Student: The target is the hemerythrin-like domain-containing protein from Methylovorus sp. MM2.

Target sequence: MGHDLSETHPAKYLMGNHELVKELFKEYGILADRNVTEGKMLVANQICAELTVHTEAEEALIYPLAETVINNETVLKEAKVMHLSAGDLIAQIQSMDPEDPLLDAKVFVLGKYIEYCFTQEERRVLPTILETSAVVELGIELKAREAALLNSLSDADGSTGPKKLKAATAKMIKH

Starting binder: ELERLKREIRRIYEAFAALGTPRARFFGEQARRLSEVKDREGLPDDDFERLVKIMSMALEVMSA

The predicted pose of the binder on its target:
């Protein structure tokens, strides 16, 4: 009972974000199967934005801390590769025409890959992170980092620009 | 019913606006776009309902 991830502020935030992303992938599949093109493109844009922001915040805050407290370098290196691979697929999706015959397949594959990534993170990384004495401060910093990135991606009218999101994803991949 | 869902998405948009953070503005914009697509009949009722539930979930995540 000492590691109930749902009981801490950063765990609730991170798990909530993971569940939201999973629901978005599920919805994309339904809309794609039903040929609701405007709906699926709304969802795809939201998936790409959420994953880019979420992954950047984890790379900036979660994984540096994990390096100091987790004894298993293989787990951390695998997580890095998973984030890079996901970022590449996100960038491809962002460049695709809604009519591209591979779009739905790429979103589906990204969804399965992300589900695996989240499961590994929740199982192998987060329990240790959430035991640290800095867990409350980490939660505050995570929210602040994600908010700042979303603000930097917004146009003056508060909308997220496709070119800014693509540039942010490309930056994440090069790391 | 459709009118109830339209009232709900407006309530969700207003809740995002009240939070006032950059992340809330992003989701508020998504809720606004969802409503516009529905007004153009670009979205069947069942699909609109599921998307309204997802926007409600996003609001809960931000309020945590």
């Amino acid at each position: 009972m000492g590691h109930d991830l749902s009981e801490t502020h950063p765990a609730k935030y991170l798990m909530g974000n993971h569940e939201l992303v999973k629901e978005l992938f599920k919805e994309y599949g339904i809309l794609a199967d039903r040929n609701v093109t405007e709906g699926k493109m709304l969802v795809a844009n939201q998936i790409c934005a959420e994953l880019t922001v979420h992954t950047e915040a984890e790379e900036a805050l979660i994984y540096p801390l994990a390096e100091t407290v987790i004894n298993n370098e293989t787990v951390l290196k695998e997580a890095k590769v998973m984030h890079l691979s996901a970022g590449d697929l996100i960038a491809q999706i962002q460049s695709m025409d809604p009519e591209d015959p591979l779009l739905d397949a790429k979103v589906f594959v990204l969804g399965k890959y992300i589900e695996y990534c989240f499961t590994q993170e929740e199982r192998r990384v987060l329990p240790t992170i959430l035991e640290t004495s800095a867990v409350v401060e980490l939660g505050i910093e995570l929210k602040a980092r994600e908010a700042a990135l979303l603000n930097s991606l917004s146009d003056a009218d508060g909308s997220t620009g496709p070119k800014k999101l693509k540039a942010a994803t490309a930056k994440m991949i090069k790391h | 019913e459709l009118e109830r869902l339209k009232r709900e998405i407006r309530r969700i948009y207003e809740a995002f606006a009240a939070l006032g953070t950059p992340r809330a503005r992003f989701f508020g914009e998504q809720a606004r776009r969802l409503s516009e697509v529905k007004d153009r009949e670009g979205l069947p009722d069942d699909d609109f309902e599921r998307l309204v539930k997802i926007m409600s979930m996003a609001l809960e995540v931000m309020s945590a």

Tutor: Every structure and outcome here is a computed prediction, with no experimental confirmation.

Student: The first step edits the binder with R25E and R32F. What is the predicted effect on binding?

Tutor: None. Both sit on helix 2. R25 hydrogen-bonds to target N151, while E25 has no lasting contact, and position 32 has none either way. That hydrogen bond seems dispensable. The starting design remains the baseline.

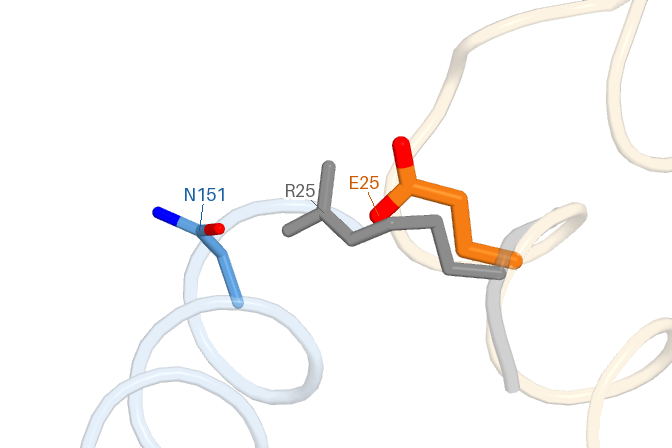
R25E near target N151, with the old side chain gray, the new one orange and target residues blue. In every panel, a dashed line is a polar contact in that particular model; the text follows the consensus of the predictions, so the two can differ.

Student: Is D47S, on helix 3, likely to harm binding?

Tutor: No, it is predicted to help. D47 forms a salt bridge with target R34 but sits close to the like-charged target E27. The neutral serine hydrogen-bonds to E27 instead, and binder D46 takes over the bridge to R34. Relief from repulsion probably explains the gain. D47S joins the baseline.

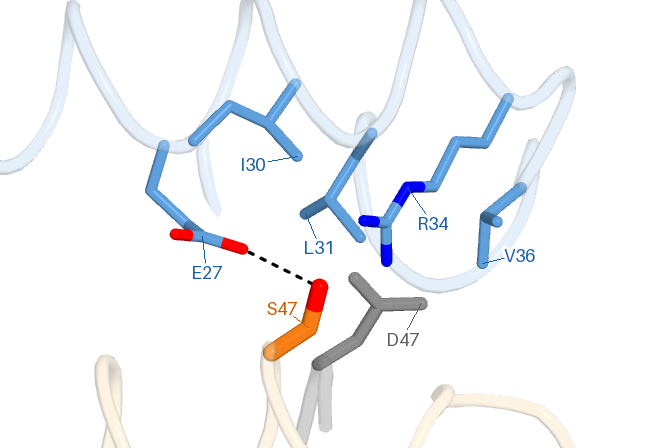
D47S with target E27, I30, L31, R34 and V36.

Student: If P44G and S47F are made, does binding suffer?

Tutor: Yes, it is predicted to suffer badly. In the baseline, the binder's loop residue P44 rests against target V36, and S47 bonds to target E27. The variant cannot be placed reliably on the target, so there are no new contacts to interpret and neither edit can be singled out. Both are dropped.

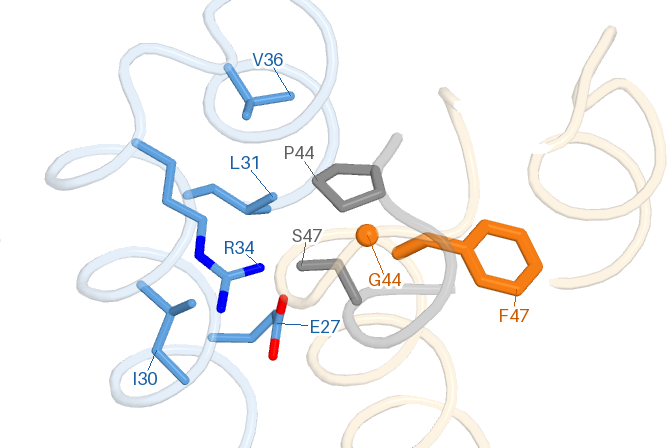
S47F and P44G laid onto the earlier pose, near target E27, L31, R34 and V36.

Student: Your verdict on Q30V with S47F: tighter, looser or the same?

Tutor: Tighter, as modelled. V30 on helix 2 lies against target Q46, as the glutamine does. F47 trades the serine's hydrogen bond for nonpolar contact with target L31, which suits an aromatic ring. Phenylalanine is evidently acceptable in this company, though the credit belongs to the pair. Both enter the baseline.

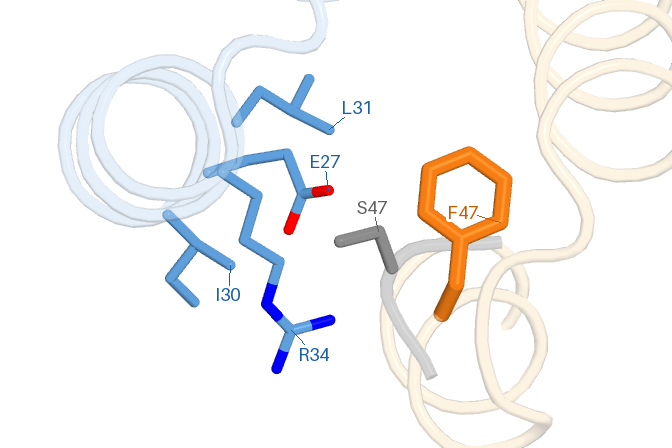
S47F with target E27, I30, L31 and R34.

Student: How would you sum up R23F with R50M?

Tutor: A steep predicted decline. R23 on helix 2 hydrogen-bonds to target Y13 and N17 and forms salt bridges with target E50 and E146. R50 on helix 3 pairs with target E27. The variant has no dependable binding mode, plausibly because nonpolar side chains cannot satisfy those acidic partners. The baseline keeps both arginines.

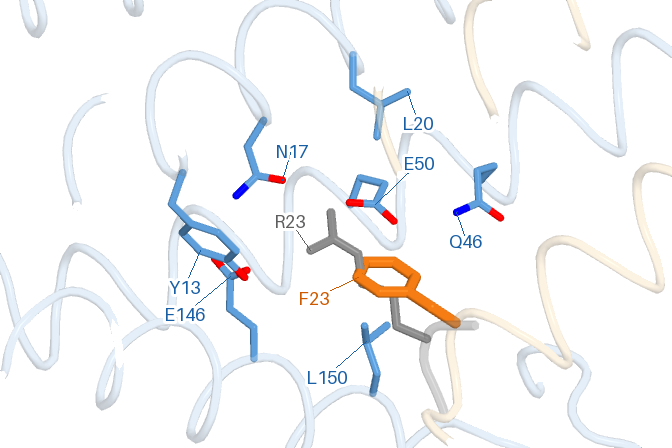
R23F laid onto the earlier pose, near target Y13, N17, E50 and E146.

Student: Is F26Y, on helix 2, likely to be harmful?

Tutor: No, likely beneficial by the prediction. F26 touches target Q46, S159 and T160. Tyrosine keeps Q46 and T160, and meets A49 and L150 in place of S159. A ring with a polar tip may suit this mix of polar and nonpolar neighbours. F26Y is carried forward.

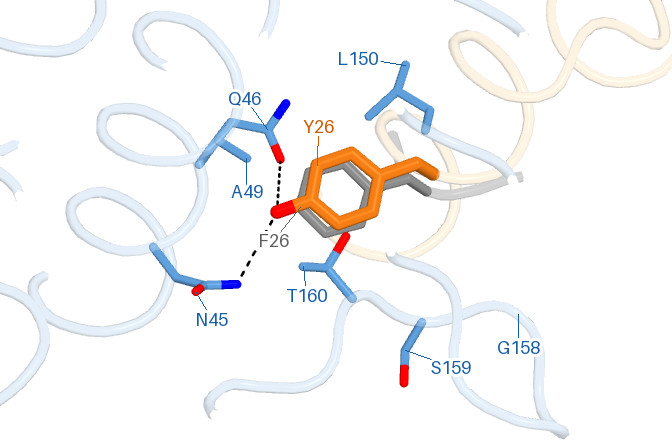
F26Y with target Q46, A49, L150, S159 and T160.

Student: Would binding suffer with K38R and M57K?

Tutor: Yes, it is expected to weaken. K38 on helix 2 only grazes target E38, and arginine finds no stable partner. M57 on helix 3 lies across target E19, L20 and E23. Lysine shifts to G16, E19 and L20 without forming a salt bridge. An unpaired charge beside leucine may be costly, but the edits are not separated. Neither stays.

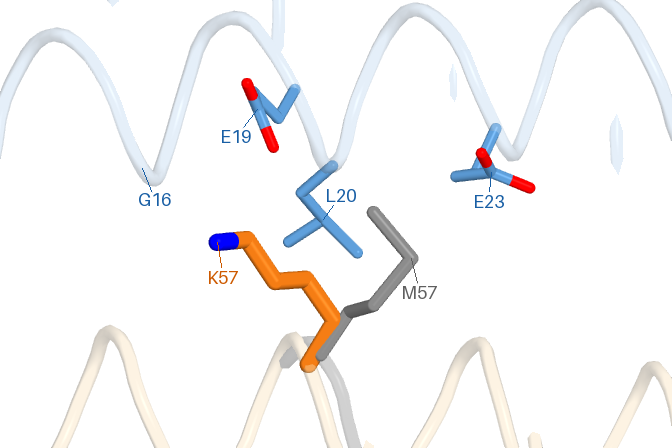
M57K with target G16, E19, L20 and E23.

Student: Tighter, looser or the same for R50T?

Tutor: Much looser, in the prediction. Binder R50 forms a salt bridge with target E27 and leans on target I30. Threonine touches target K26 and E27 but is short and uncharged. This lone edit suggests that the long, positive side chain matters here, so R50 stays.

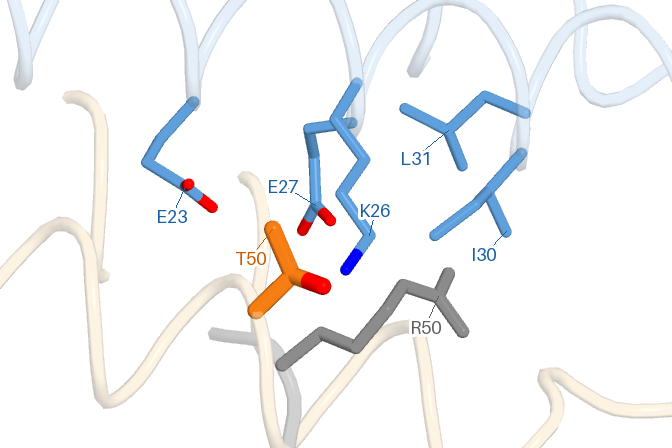
R50T with target E23, K26, E27 and I30.

Student: Briefly, what does V30H do to binding?

Tutor: A large predicted decline. Binder V30 sits against target Q46, and with histidine no convincing complex emerges. Glutamine and valine both fit here, so the trouble may be the bulky, rigid ring rather than polarity. The baseline is unchanged.

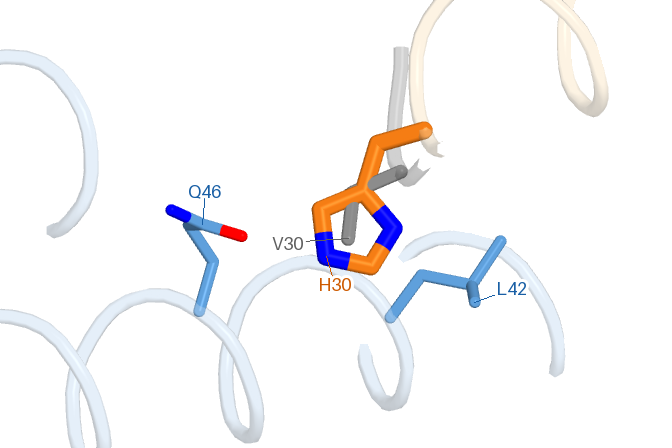
V30H laid onto the earlier pose, near target L42 and Q46.

Student: Is F47L likely to hurt?

Tutor: Yes, it is predicted to be very harmful. Binder F47 rests on target L31, whereas leucine meets target I30 and R34. Binder V30 and L34 also lose their contacts with target Q46 and V43. The leucine may seat the helices differently, so being hydrophobic does not seem sufficient. F47 stays.

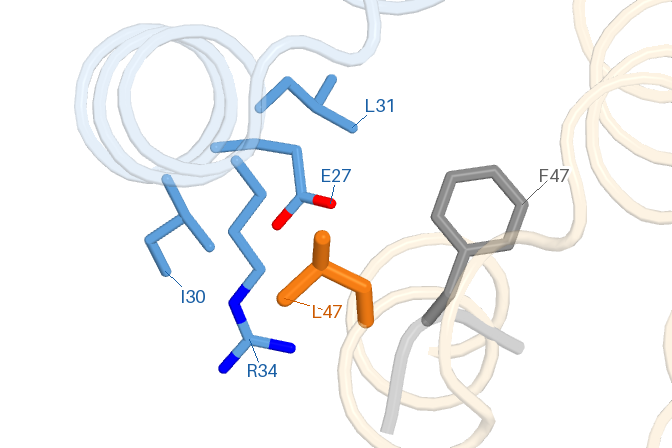
F47L with target E27, I30, L31 and R34.

Student: If R23Y is made, does binding suffer?

Tutor: Yes, severely, according to the prediction. Binder R23 bonds to target N17 and bridges target E50 and E146, and the tyrosine variant has no trustworthy placement. A hydroxyl can hydrogen-bond but cannot balance acidic groups. Together with the earlier phenylalanine variant, this suggests a need for positive charge. R23 is retained.

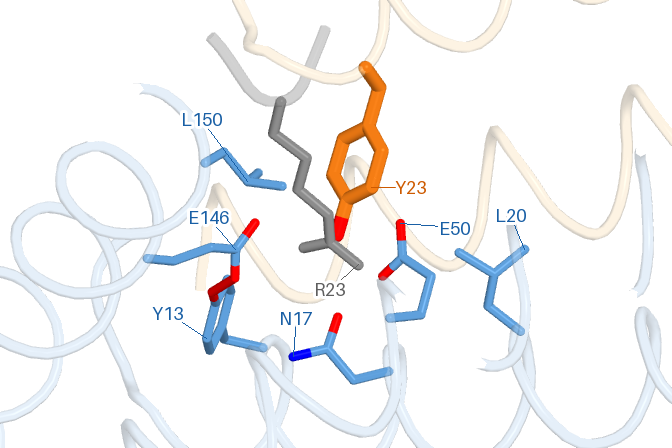
R23Y laid onto the earlier pose, near target N17, E50, E146 and L150.

Student: What is the verdict on P22E with P44G?

Tutor: Predicted to be tighter. P22 on helix 2 touches target A147 and N151, and glutamate keeps only N151. G44 gives up the proline's contact with target R34. Elsewhere, binder K38 and R40 gain salt bridges to target E27 and E38 respectively, and F47 reaches target I30. Removing the prolines may let the binder settle better, though neither edit is isolated. Both join the baseline.

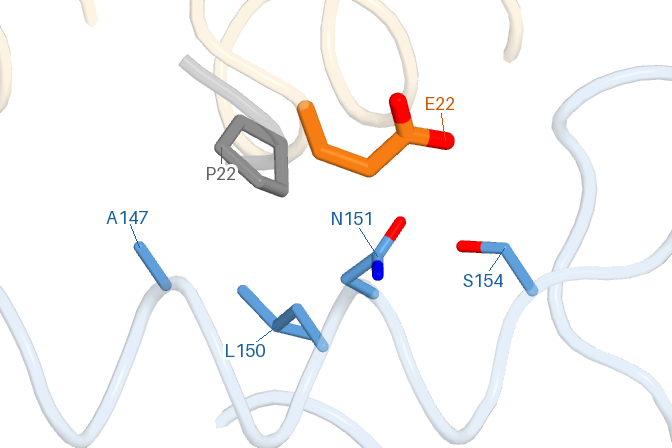
P22E with target A147, L150, N151 and S154.

Student: In short, what comes of A58L with A64E?

Tutor: A sharp predicted decline. Position 58 on helix 3 touches target L20 either way, but with leucine there, binder M57 loses L20, perhaps through crowding. At the binder's end, E64 gains a salt bridge to target K12 but lacks the alanine's backbone hydrogen bond to target K143. Either edit could be responsible, and neither is kept.

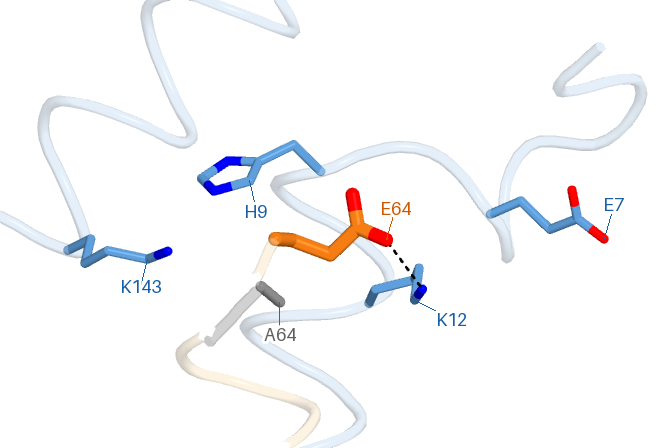
A64E with target E7, H9, K12 and K143.

Student: Are F27L and I54V likely to be harmful together?

Tutor: Yes, the predicted harm is large. Both side chains shrink. On helix 2, L27 keeps target Q46 but no longer reaches target L20. On helix 3, V54 keeps target E23 but loses target E27. The pair probably leaves the interface underfilled, and the baseline stands.

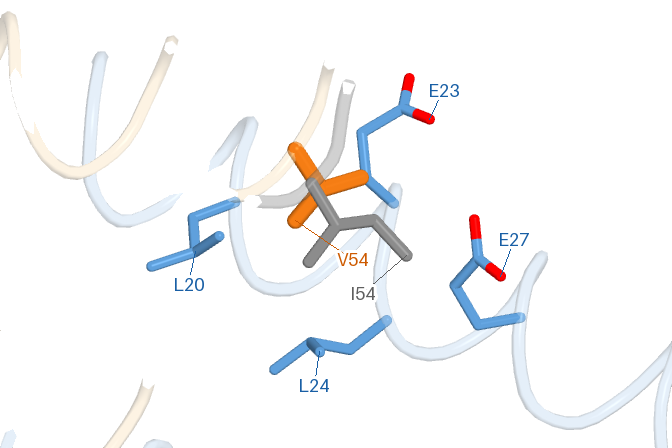
I54V with target L20, E23, L24 and E27.

Student: Would Y26F make binding suffer?

Tutor: Yes, it is expected to suffer greatly. In this baseline, binder Y26 hydrogen-bonds to target Q46 and T160. Phenylalanine keeps most of the ring's contacts but lacks those bonds. Farther away, binder K38 loses target E27, and F47 loses target I30 and R34. The cost may therefore involve a wider shift as well as the missing hydroxyl. Y26 stays.

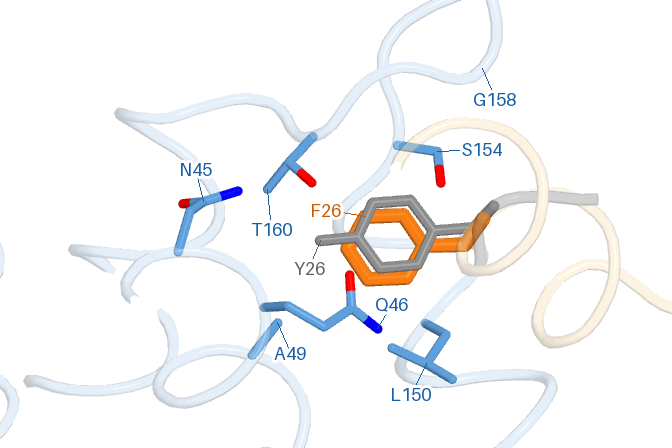
Y26F with target Q46, A49, L150 and T160.

Student: And M57F: tighter, looser or the same?

Tutor: Far looser, as computed. The ring touches target E19 and L20 but loses the methionine's contact with target E23, and the salt bridges from binder K38 and R40 disappear. Considering the lysine variant too, this spot seems to prefer a flexible, uncharged side chain. M57 remains.

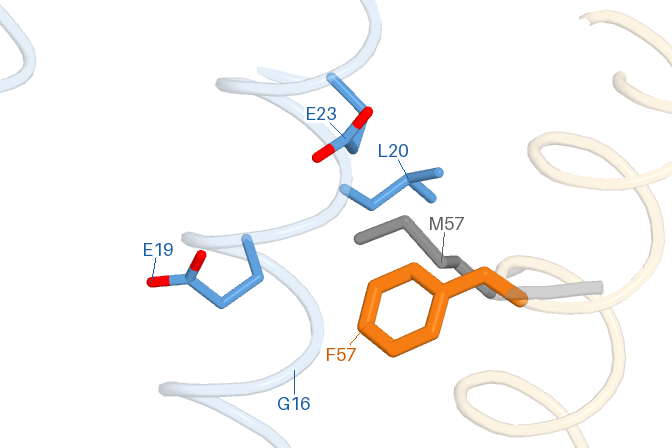
M57F with target G16, E19, L20 and E23.

Student: What is the effect of Y26F combined with K38M?

Tutor: None, in the prediction. Binder F26 again lacks the hydrogen bonds to target Q46 and T160, and M38 merely brushes target E27 where lysine forms a salt bridge. The contacts do not explain why K38M offsets the cost of Y26F. The hydroxyl's value apparently depends on the rest of the binder. The baseline is unchanged.

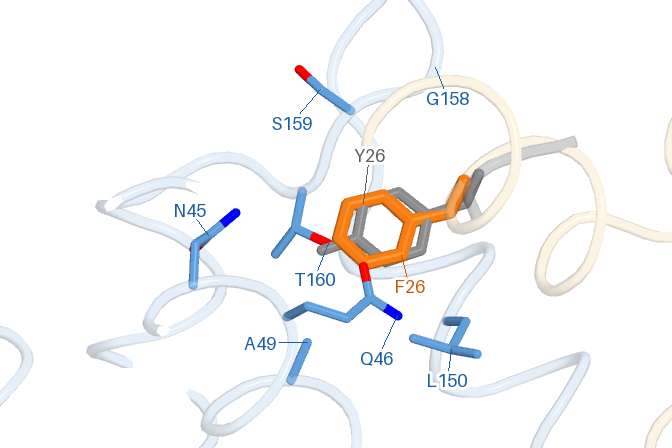
Y26F with target Q46, A49, S159 and T160.

Student: Is F27W likely to harm binding?

Tutor: Yes, it is predicted to be harmful. Tryptophan keeps the phenylalanine's contacts with target L20 and Q46, adds target L24 and hydrogen-bonds to target E50. However, binder K38 and R40 lose their salt bridges, and F47 loses target I30. The larger ring may improve its own fit at the expense of the rest. F27 stays.

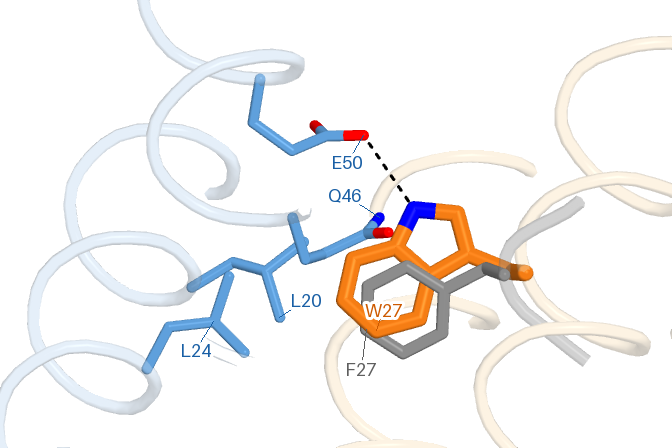
F27W with target L20, L24, Q46 and E50.

Student: Which design is best overall?

Tutor: The baseline carrying P22E, F26Y, Q30V, P44G and D47F, the last reached by way of serine. It is predicted to bind far better than the start, with a confidently modelled interface.

Final binder: ELERLKREIRRIYEAFAALGTERARYFGEVARRLSEVKDREGLGDDFFERLVKIMSMALEVMSA

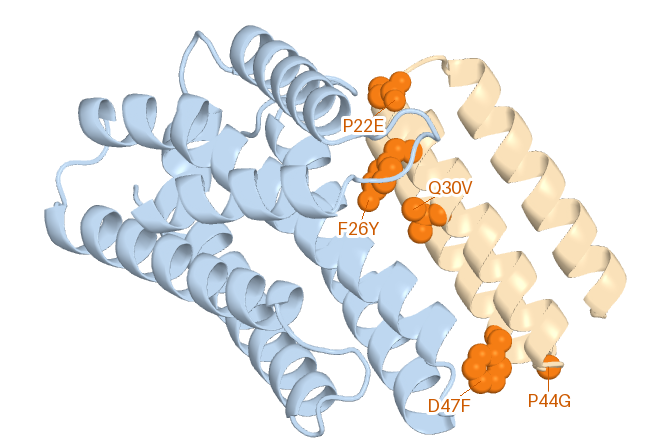
The final complex, with the target pale blue, the binder pale orange and side chains that differ from the start as orange spheres.

Student: So what does this target want from a binder?

Tutor: The predictions favor arginines facing its acidic patches: binder R23 against target E50 and E146, and binder R50 against target E23 and E27.

They also favor side chains of well-matched size. On helix 2, that means Y26 beside target Q46 and T160, although phenylalanine serves when M38 is present, along with F27 against target L20 and Q46 and a compact V30. On helix 3, it means F47 over target I30, L31 and R34, and a flexible M57 across target L20. I54 and the small A58 look worth keeping, though their replacements come only in pairs. Binder positions 25 and 32 seem tolerant, and removing the prolines at 22 and 44 helps when done together.

The predictions argue against removing either key arginine, putting an acid at binder position 47 near target E27, or placing histidine at 30, tryptophan at 27 or phenylalanine at 57. A new hydrogen bond or salt bridge is no guarantee of improvement when other contacts are lost with it.